# Shaping a minibinder against a Micrococcaceae metal-dependent hydrolase

A tryptophan marks the binding site on this metal-dependent hydrolase from Micrococcaceae. It sits on a helix, beside a strand and an arginine-rich loop. Every structure and binding outcome here comes from computation rather than experiment.

Target sequence: MPAHPKEHEFTSEDGVRVRILRSSRRTRTVSASWRDGAAVVSVPARLSTAQEQEWVRTMVQKLREGRSPDRRQGGRTAASDADLYGRAQRLDTAHLGGRARPASVRWVSNQNSRWGSATPADGSIRLSDRLRGMPGWVQDYVLVHELAHLLATDGHGPEFRALEARYPRTAEAKAYLEGVSFALHRLGPGPVPGGCADGGQDRGSLDDPARS

Starting 65-residue binder: QPPRKKGYHFYQPIDKKGNPIPATKYALLSEEELEEIIKEMEDDGPDDETMEELFTYLLKRARSQ

The two are predicted to dock like this:
């Protein structure tokens, strides 16, 4: 029996060409990418037509939203950093009483082994641009985590943990990041460069929670 | 028409019924499940700049074991 995927193509309302590949070899993932000007969505052949249509809709939306004009540089534009700074200020006000008052908040591309860092001495916060593809509530957790480092004096001690816990989705976001780090670590974790002090523990709390 | 940029490649792990496995459960995936996911990523080939570092690193690590 031939194992080549069944292919279907159509053009979306937005004028985007969409190619759907149903593969009998695919069992564990749905994938999507841009190829030759078309959104190519690959699904397991076992999925129903209704499931396929739902996945195609979801994945095409992700492709259109997930594109970054400068993904390798990770949002170093002033507008992207300004948006992140505004989010940090709102989270500070909402959860930390407006006390953290970060001096700067920026996306960085050279922080592959950690999700974020803070420098209390100058009030600066940096978030890895690898977070850009993750849900906003995960990104917000990392912001609150780094904002708490500007307030707490005990690294990851009880003061820090109390501040971090004020964000309502902390437990969920930590589980999300632990899952991503486990996959990266088990499948090939990146380099683990040095970073800001994280009290009592090494600096791995946000860059490899599967080891902790 | 604007030039086509190199595409972002999205992967979503799914369960036996075809539903998305939420990221909060990624840490519960077995070694076998993770290896099958990597295999499917490898079969698709690296062409996603957003995932480029992850995919290349995972391939190198898997091959060095």
């Amino acid at each position: 029996m031939p194992a080549h995927p069944k292919e279907h193509e159509f053009t979306s309302e937005d004028g985007v060409r969409v190619r759907i590949l149903r593969s009998s070899r695919r069992t564990r993932t749905v994938s999507a990418s841009w190829r030759d000007g078309a959104a190519v969505v690959s699904v397991p052949a076992r999925l129903s037509t209704a499931q396929e249509q739902e996945w195609v809709r979801t994945m095409v939306q992700k492709l259109r939203e997930g594109r970054s004009p400068d993904r390798r540089q990770g949002g170093r534009t002033a507008a992207s950093d300004a948006d992140l700074y505004g989010r940090a200020q709102r989270l500070d006000t909402a959860h930390l009483g407006g006390r953290a008052r970060p001096a700067s908040v920026r996306w960085v591309s050279n922080q592959n082994s950690r999700w974020g860092s803070a420098t209390p001495a100058d009030g600066s916060i940096r978030l890895s641009d690898r977070l850009r593809g993750m849900p906003g509530w995960v990104q917000d957790y990392v912001l609150v985590h780094e904002l708490a480092h500007l307030l707490a004096t005990d690294g990851h001690g009880p003061e820090f943990r109390a501040l971090e816990a004020r964000y309502p989705r902390t437990a969920e976001a930590k589980a999300y990041l632990e899952g991503v780090s486990f996959a990266l670590h088990r499948l090939g974790p990146g380099p683990v460069p040095g970073g800001c002090a994280d009290g009592g523990q090494d600096r791995g709390s946000l860059d490899d929670p599967a080891r902790s | 028409q604007p030039p086509r940029k190199k595409g972002y490649h999205f992967y979503q792990p799914i369960d036996k019924k075809g539903n998305p496995i939420p990221a909060t459960k990624y840490a519960l995936l077995s070694e076998e499940e993770l290896e099958e996911i990597i295999k499917e990523m490898e079969d698709d080939g690296p062409d996603d700049e957003t995932m480029e570092e992850l995919f290349t690193y995972l391939l190198k690590r898997a091959r060095s074991q």

Initially, binder residues 9 to 12 form a strand that pairs with target Val30 and Ala32, while binder Ile14 and Pro20 rest against the tryptophan, Trp55. The binder's second helix presents acidic side chains to target Arg26 and Arg28. Each round makes two substitutions in the best binder so far, called the reference.

## The arginine loop and paired strands

Would I regret ordering p.Phe10Ile with p.Glu40Asp? Binder Phe10 lies against target Lys62 and Leu63, and binder Glu40 hydrogen-bonds to the backbone of target Thr27, Arg28 and Thr29. No, predicted binding improves, and this becomes the reference. Ile10 also reaches target Met59, while Asp40 keeps the backbone bonds as the binder shifts. The shorter acid may fit the loop better, but neither substitution is tested alone.

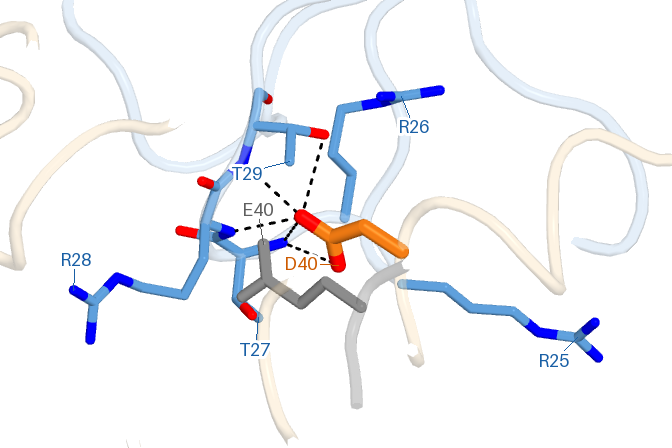
The p.Glu40Asp site, with the old side chain gray, the new one orange and target Arg25 to Thr29 blue. Here and below, any dashes link polar atoms that lie close in one sampled model; some don't hold up in repeat predictions, and the text doesn't count them.

Does p.Lys6Glu with p.Asp40Pro favour or disfavour binding? Binder Lys6 has no lasting contact, whereas Asp40 holds the target loop. The pair strongly disfavours predicted binding and is dropped. Pro40 only grazes target Arg26 and Thr29, and Glu6 meets target Trp34 and Arg35 but approaches negatively charged Asp36. Losing the loop's hydrogen bonds is probably the main cost, and proline may also disturb the helix.

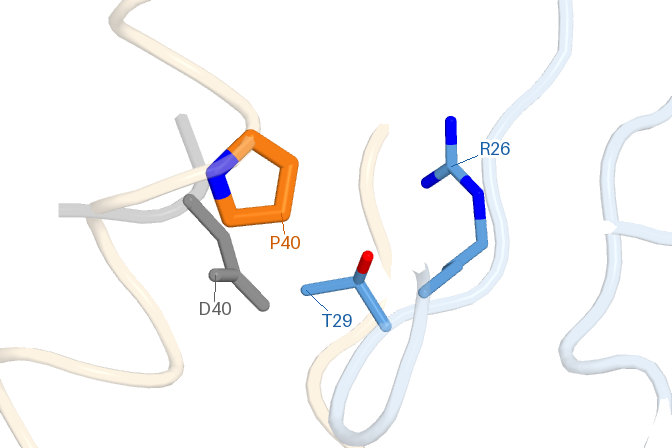
The p.Asp40Pro site beside target Arg26 and Thr29.

Should p.Gln12Ala with p.Asp48Gly be considered a gain-of-binding variant? Binder Gln12 pairs with target Val30 and touches Trp55 and Met59, while binder loop residue Asp48 has no regular partner. No, the predicted effect is neutral, so the reference stands. Ala12 keeps the backbone bond and both neighbours, suggesting that a long side chain is unnecessary here.

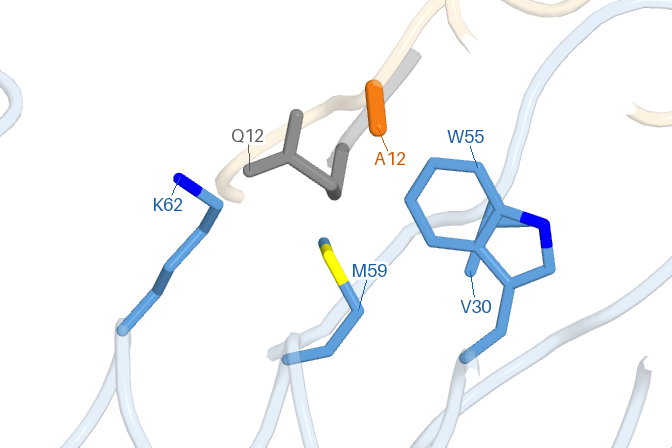
The p.Gln12Ala site among target Val30, Trp55, Met59 and Lys62.

## The outer surface and central contacts

Would I regret choosing p.Asp48Asn with p.Tyr57Trp? Binder Asp48 makes no persistent contact, and Tyr57, on the third helix, touches target Phe182. Not really, as modelled binding is about unchanged, but neither is kept. Trp57 also covers target Gly179 and Ala183, so extra contact on this surface seems to offer little.

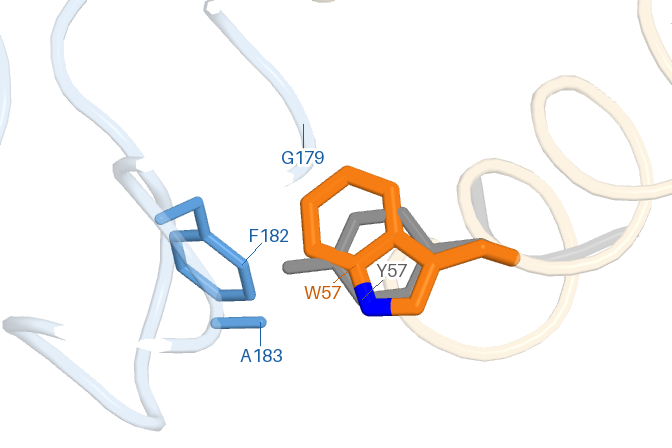
The p.Tyr57Trp site with target Gly179, Phe182 and Ala183.

Does p.Ile10Phe with p.Thr50Glu help or hinder binding? Binder Ile10 contacts target Met59, Lys62 and Leu63, and Thr50, on the third helix, brushes target Ala183. It is predicted to do neither, and the reference stays. Phe10 keeps its backbone bond but loses Met59, and Glu50 finds no stable partner. Tolerance of phenylalanine hints that Asp40 mattered more in the first round.

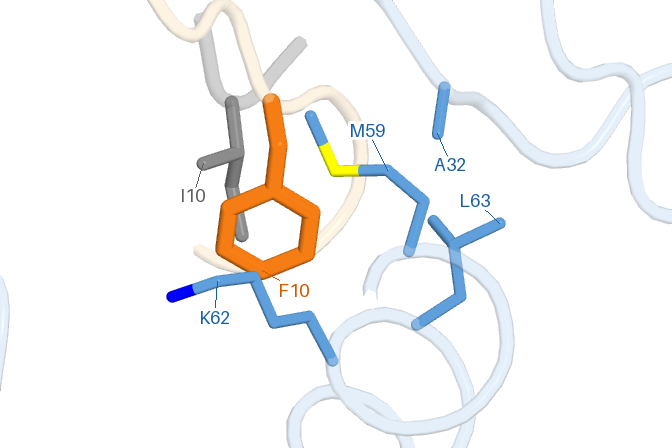
The p.Ile10Phe site with target Ala32, Met59, Lys62 and Leu63.

Does p.Asp40Ile with p.Leu54Ile count as a gain of binding? Binder Asp40 bonds to the target loop, while Leu54, on the third helix, skims target Ala183. No, the predicted loss is large, and both are discarded. No reliable bound arrangement emerges. A likely cause is that isoleucine's side chain cannot accept the loop's hydrogen bonds.

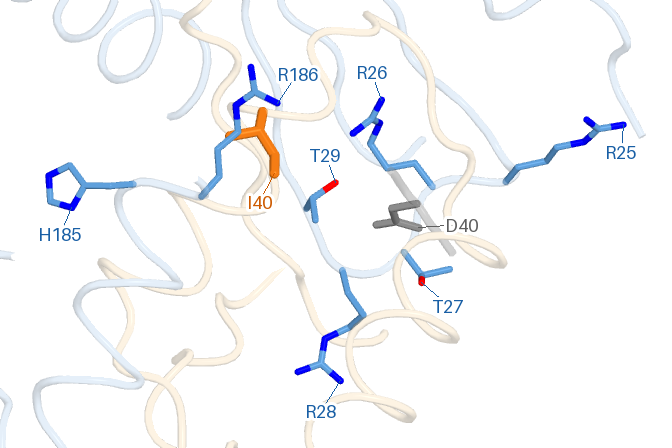
The p.Asp40Ile variant overlaid on the earlier pose, near target Arg25 to Thr29, His185 and Arg186.

Is p.Ile10Tyr with p.Ala23Gly an order I would regret? Binder Ile10 sits against the target helix, and Ala23, in the binder's first helix, has no consistent contact. Probably, since predicted binding gets far worse, and the reference remains. The binder cannot be placed with confidence, so contacts offer no explanation. Tyrosine's hydroxyl may fit poorly where phenylalanine is tolerated, or glycine may loosen the first helix.

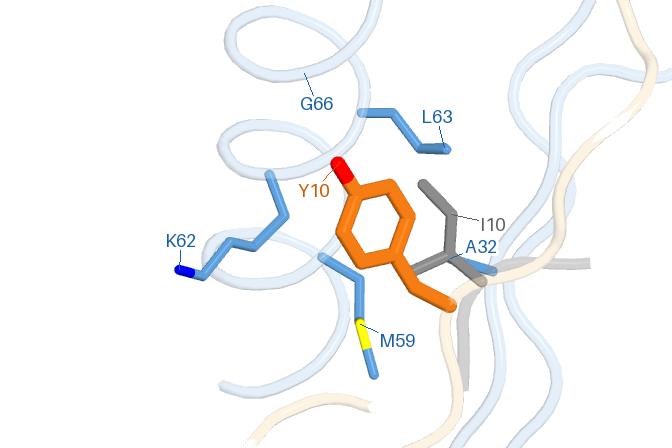
The p.Ile10Tyr site with target Ala32, Met59, Lys62, Leu63 and Gly66.

## The binder strand and its flanks

Is binding favoured or disfavoured by p.Arg4Pro with p.Thr56Arg? Neither binder Arg4, in the opening loop, nor Thr56, on the third helix, steadily touches the target. Predicted binding is favoured, and both enter the reference. Pro4 grazes target Arg35, and Arg56 has no partner. Binder Asp43 gains a salt bridge to target Arg25, with binder Lys39 bringing a like charge nearby. Both features also appear in the neutral p.Tyr57Trp round, so the contacts leave this gain unexplained.

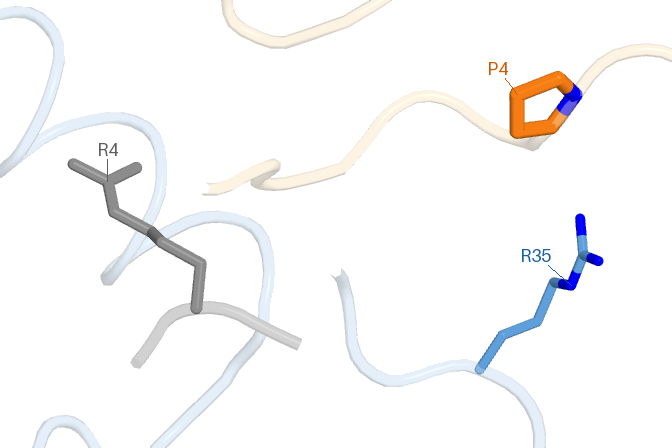
The p.Arg4Pro site near target Arg35.

Is p.Ile10Val with p.Asp44Leu a gain-of-binding variant? Binder Ile10 meets target Met59, Lys62 and Leu63, and Asp44, on the second helix, forms a salt bridge with target Arg26. No, it loses predicted binding and is set aside. Val10 keeps the same partners, while Leu44 touches Arg26 without pairing with its charge. The missing salt bridge is the likelier cause.

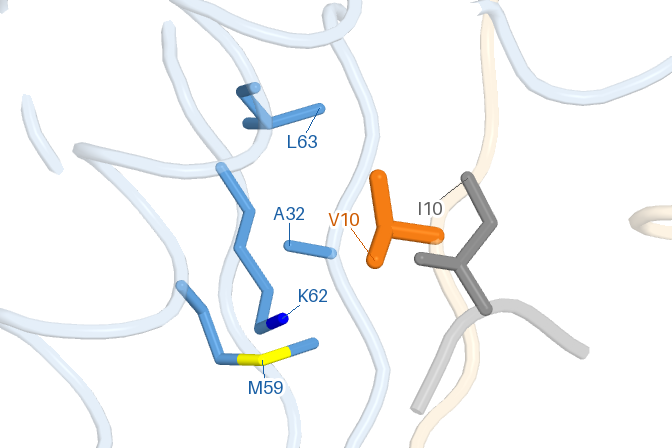
The p.Ile10Val site with target Ala32, Met59, Lys62 and Leu63.

Would I be sorry to order p.Gln12Arg with p.Asp48Tyr? In this reference, binder Gln12 touches target Trp55 and Met59 and hydrogen-bonds to Lys62, while binder Asp48 remains unengaged. Probably, because computed binding falls sharply, and neither is kept. Arg12 retains the strand pairing and packing but loses the Lys62 bond, and Tyr48 gains no lasting contact. Positive charge near that lysine may be responsible, though Tyr48 cannot be excluded.

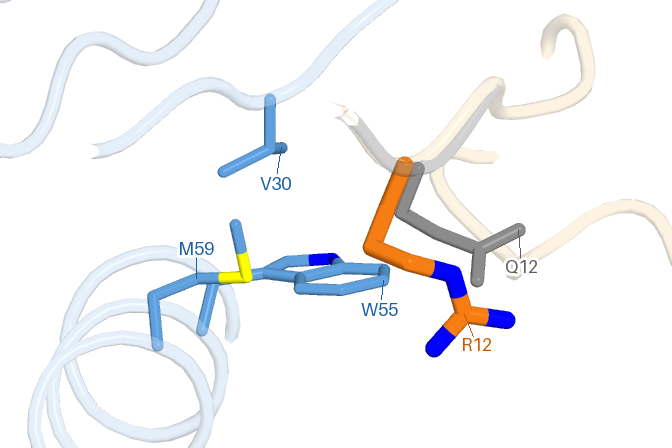
The p.Gln12Arg site with target Val30, Trp55 and Met59.

Does p.Ile10Val with p.Asp15Thr favour or disfavour binding? Binder Ile10 faces the target helix, and loop residue Asp15 lightly contacts target Arg28 and Arg46. In the prediction it does neither, leaving the reference in place. Val10 again keeps its partners, and Thr15 brushes only Arg28. Valine thus seems acceptable, which points further to p.Asp44Leu as the cause of the earlier loss.

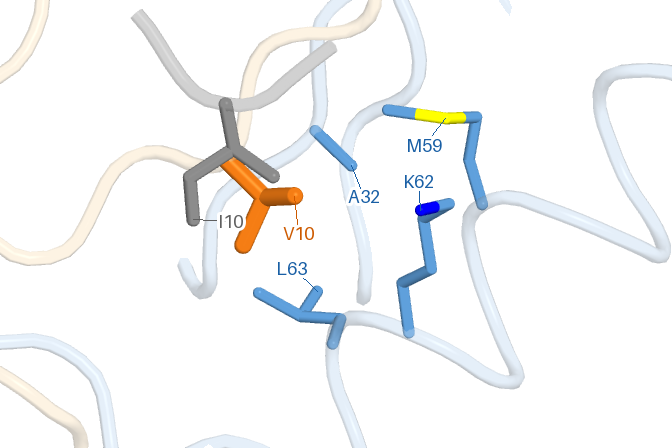
The p.Ile10Val site beside target Ala32, Met59, Lys62 and Leu63.

Should p.Tyr8Phe with p.Pro46Tyr be counted as gaining binding? Both sit in binder loops, where Tyr8 just reaches target Ala32 and Ser33 and Pro46 has no regular contact. Yes, predicted binding rises, and this becomes the reference. Phe8 settles against target Leu63 and Gly66, and Tyr46 hydrogen-bonds to target Ser33. A ring without a hydroxyl plausibly suits that nonpolar patch, but either substitution could supply the gain.

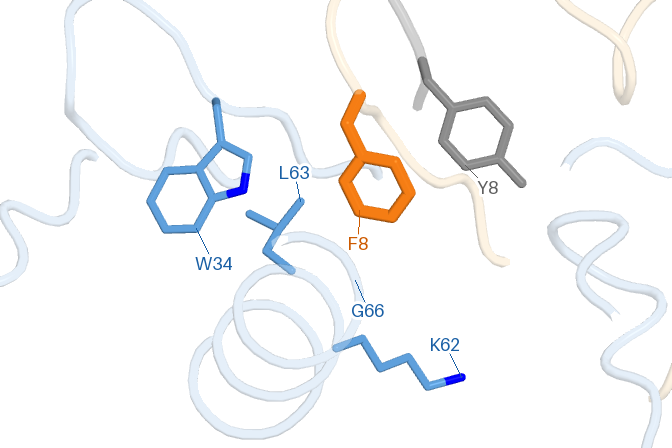
The p.Tyr8Phe site with target Trp34, Lys62, Leu63 and Gly66.

Would I regret ordering p.Phe8Tyr with p.Asp40Glu? Binder Phe8 rests on target Leu63 and Gly66, and binder Asp40 holds the arginine loop. Probably, as predicted binding is much worse, so the reference holds. Tyr8 leaves Leu63 for target Arg67 and bonds to the Gly66 backbone. Glu40 still bonds to the loop, but binder Ile14 and Tyr46 lose a hydrogen bond to target Arg28 and Ser33, respectively. The longer acid, the added hydroxyl or both may disturb the surrounding fit.

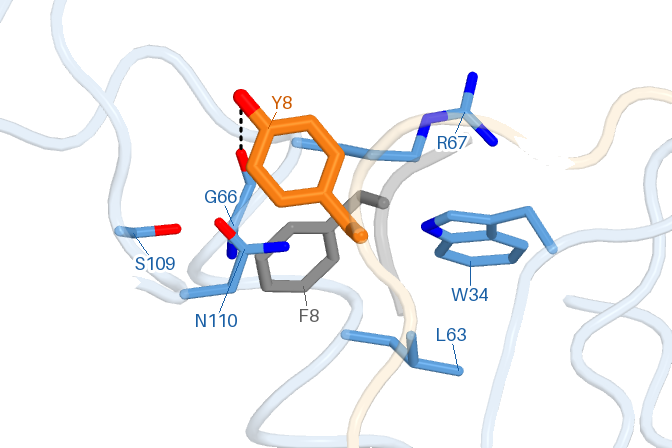
The p.Phe8Tyr site with target Trp34, Leu63, Gly66 and Arg67.

Does p.His9Pro with p.Thr24Ser work for or against binding? Binder His9 lies against target Ser33, while Thr24, in the first helix, has no firm contact. It works against predicted binding and is dropped. Pro9 only skims target Ala32 and Ser33, and Ser24 stays unengaged. Binder residues 3 to 5 gain contacts, but Phe8 leaves its patch, perhaps because proline distorts the start of the strand.

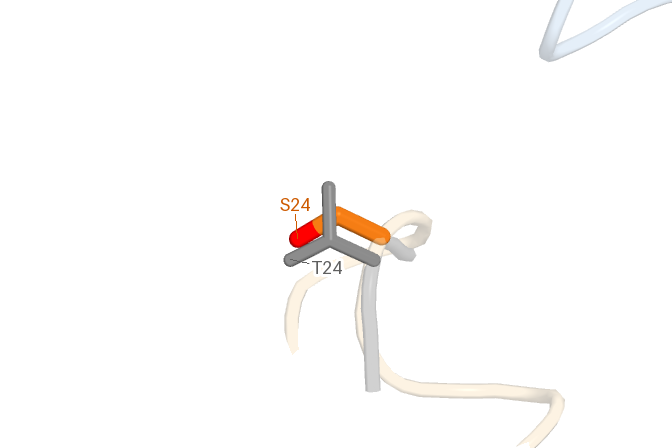
The p.Thr24Ser site, with no target residue close enough to draw.

## Around target Trp55 and Arg28

Does p.Pro20Leu with p.Glu33Asp qualify as a gain of binding? Binder loop residue Pro20 touches target Trp55, and Glu33, on the second helix, forms a salt bridge with target Arg28. No, predicted binding is about the same, and the reference stays. Leu20 and Asp33 preserve those contacts, probably because one remains nonpolar and the other acidic.

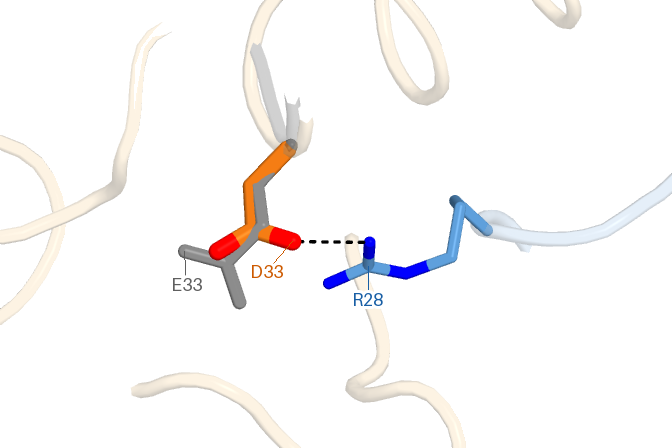
The p.Glu33Asp site beside target Arg28.

## What the target wants

The best design carries p.Arg4Pro, p.Tyr8Phe, p.Phe10Ile, p.Glu40Asp, p.Pro46Tyr and p.Thr56Arg. Its interface is confidently modelled, and its predicted binding is far better than the starting binder's.

Final sequence: QPPPKKGFHIYQPIDKKGNPIPATKYALLSEEELEEIIKDMEDDGYDDETMEELFRYLLKRARSQ

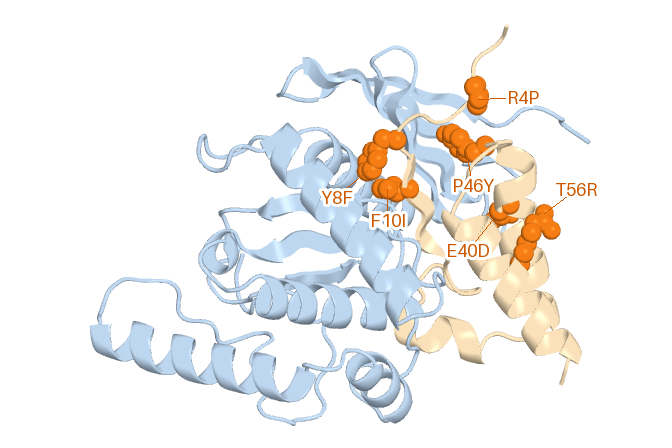
The final complex, with the target pale blue, the binder pale orange and side chains that differ from the start as orange spheres.

The predictions favour a binder strand paired with target Val30 and Ala32, with nonpolar side chains facing the target helix: Phe8 at Leu63 and Gly66, isoleucine, valine or phenylalanine at position 10, and Ile14 and Pro20 at Trp55. At the arginine loop they favour binder Asp40 for backbone hydrogen bonds, supported by acids at positions 33, 36, 43 and 44. Binder Tyr46 adds a hydrogen bond to target Ser33.

Because substitutions come in pairs, individual warnings are inferences. The predictions argue against replacing binder Asp40, removing the charge at position 44, or placing proline at 9, tyrosine at 8 or 10, or arginine at 12.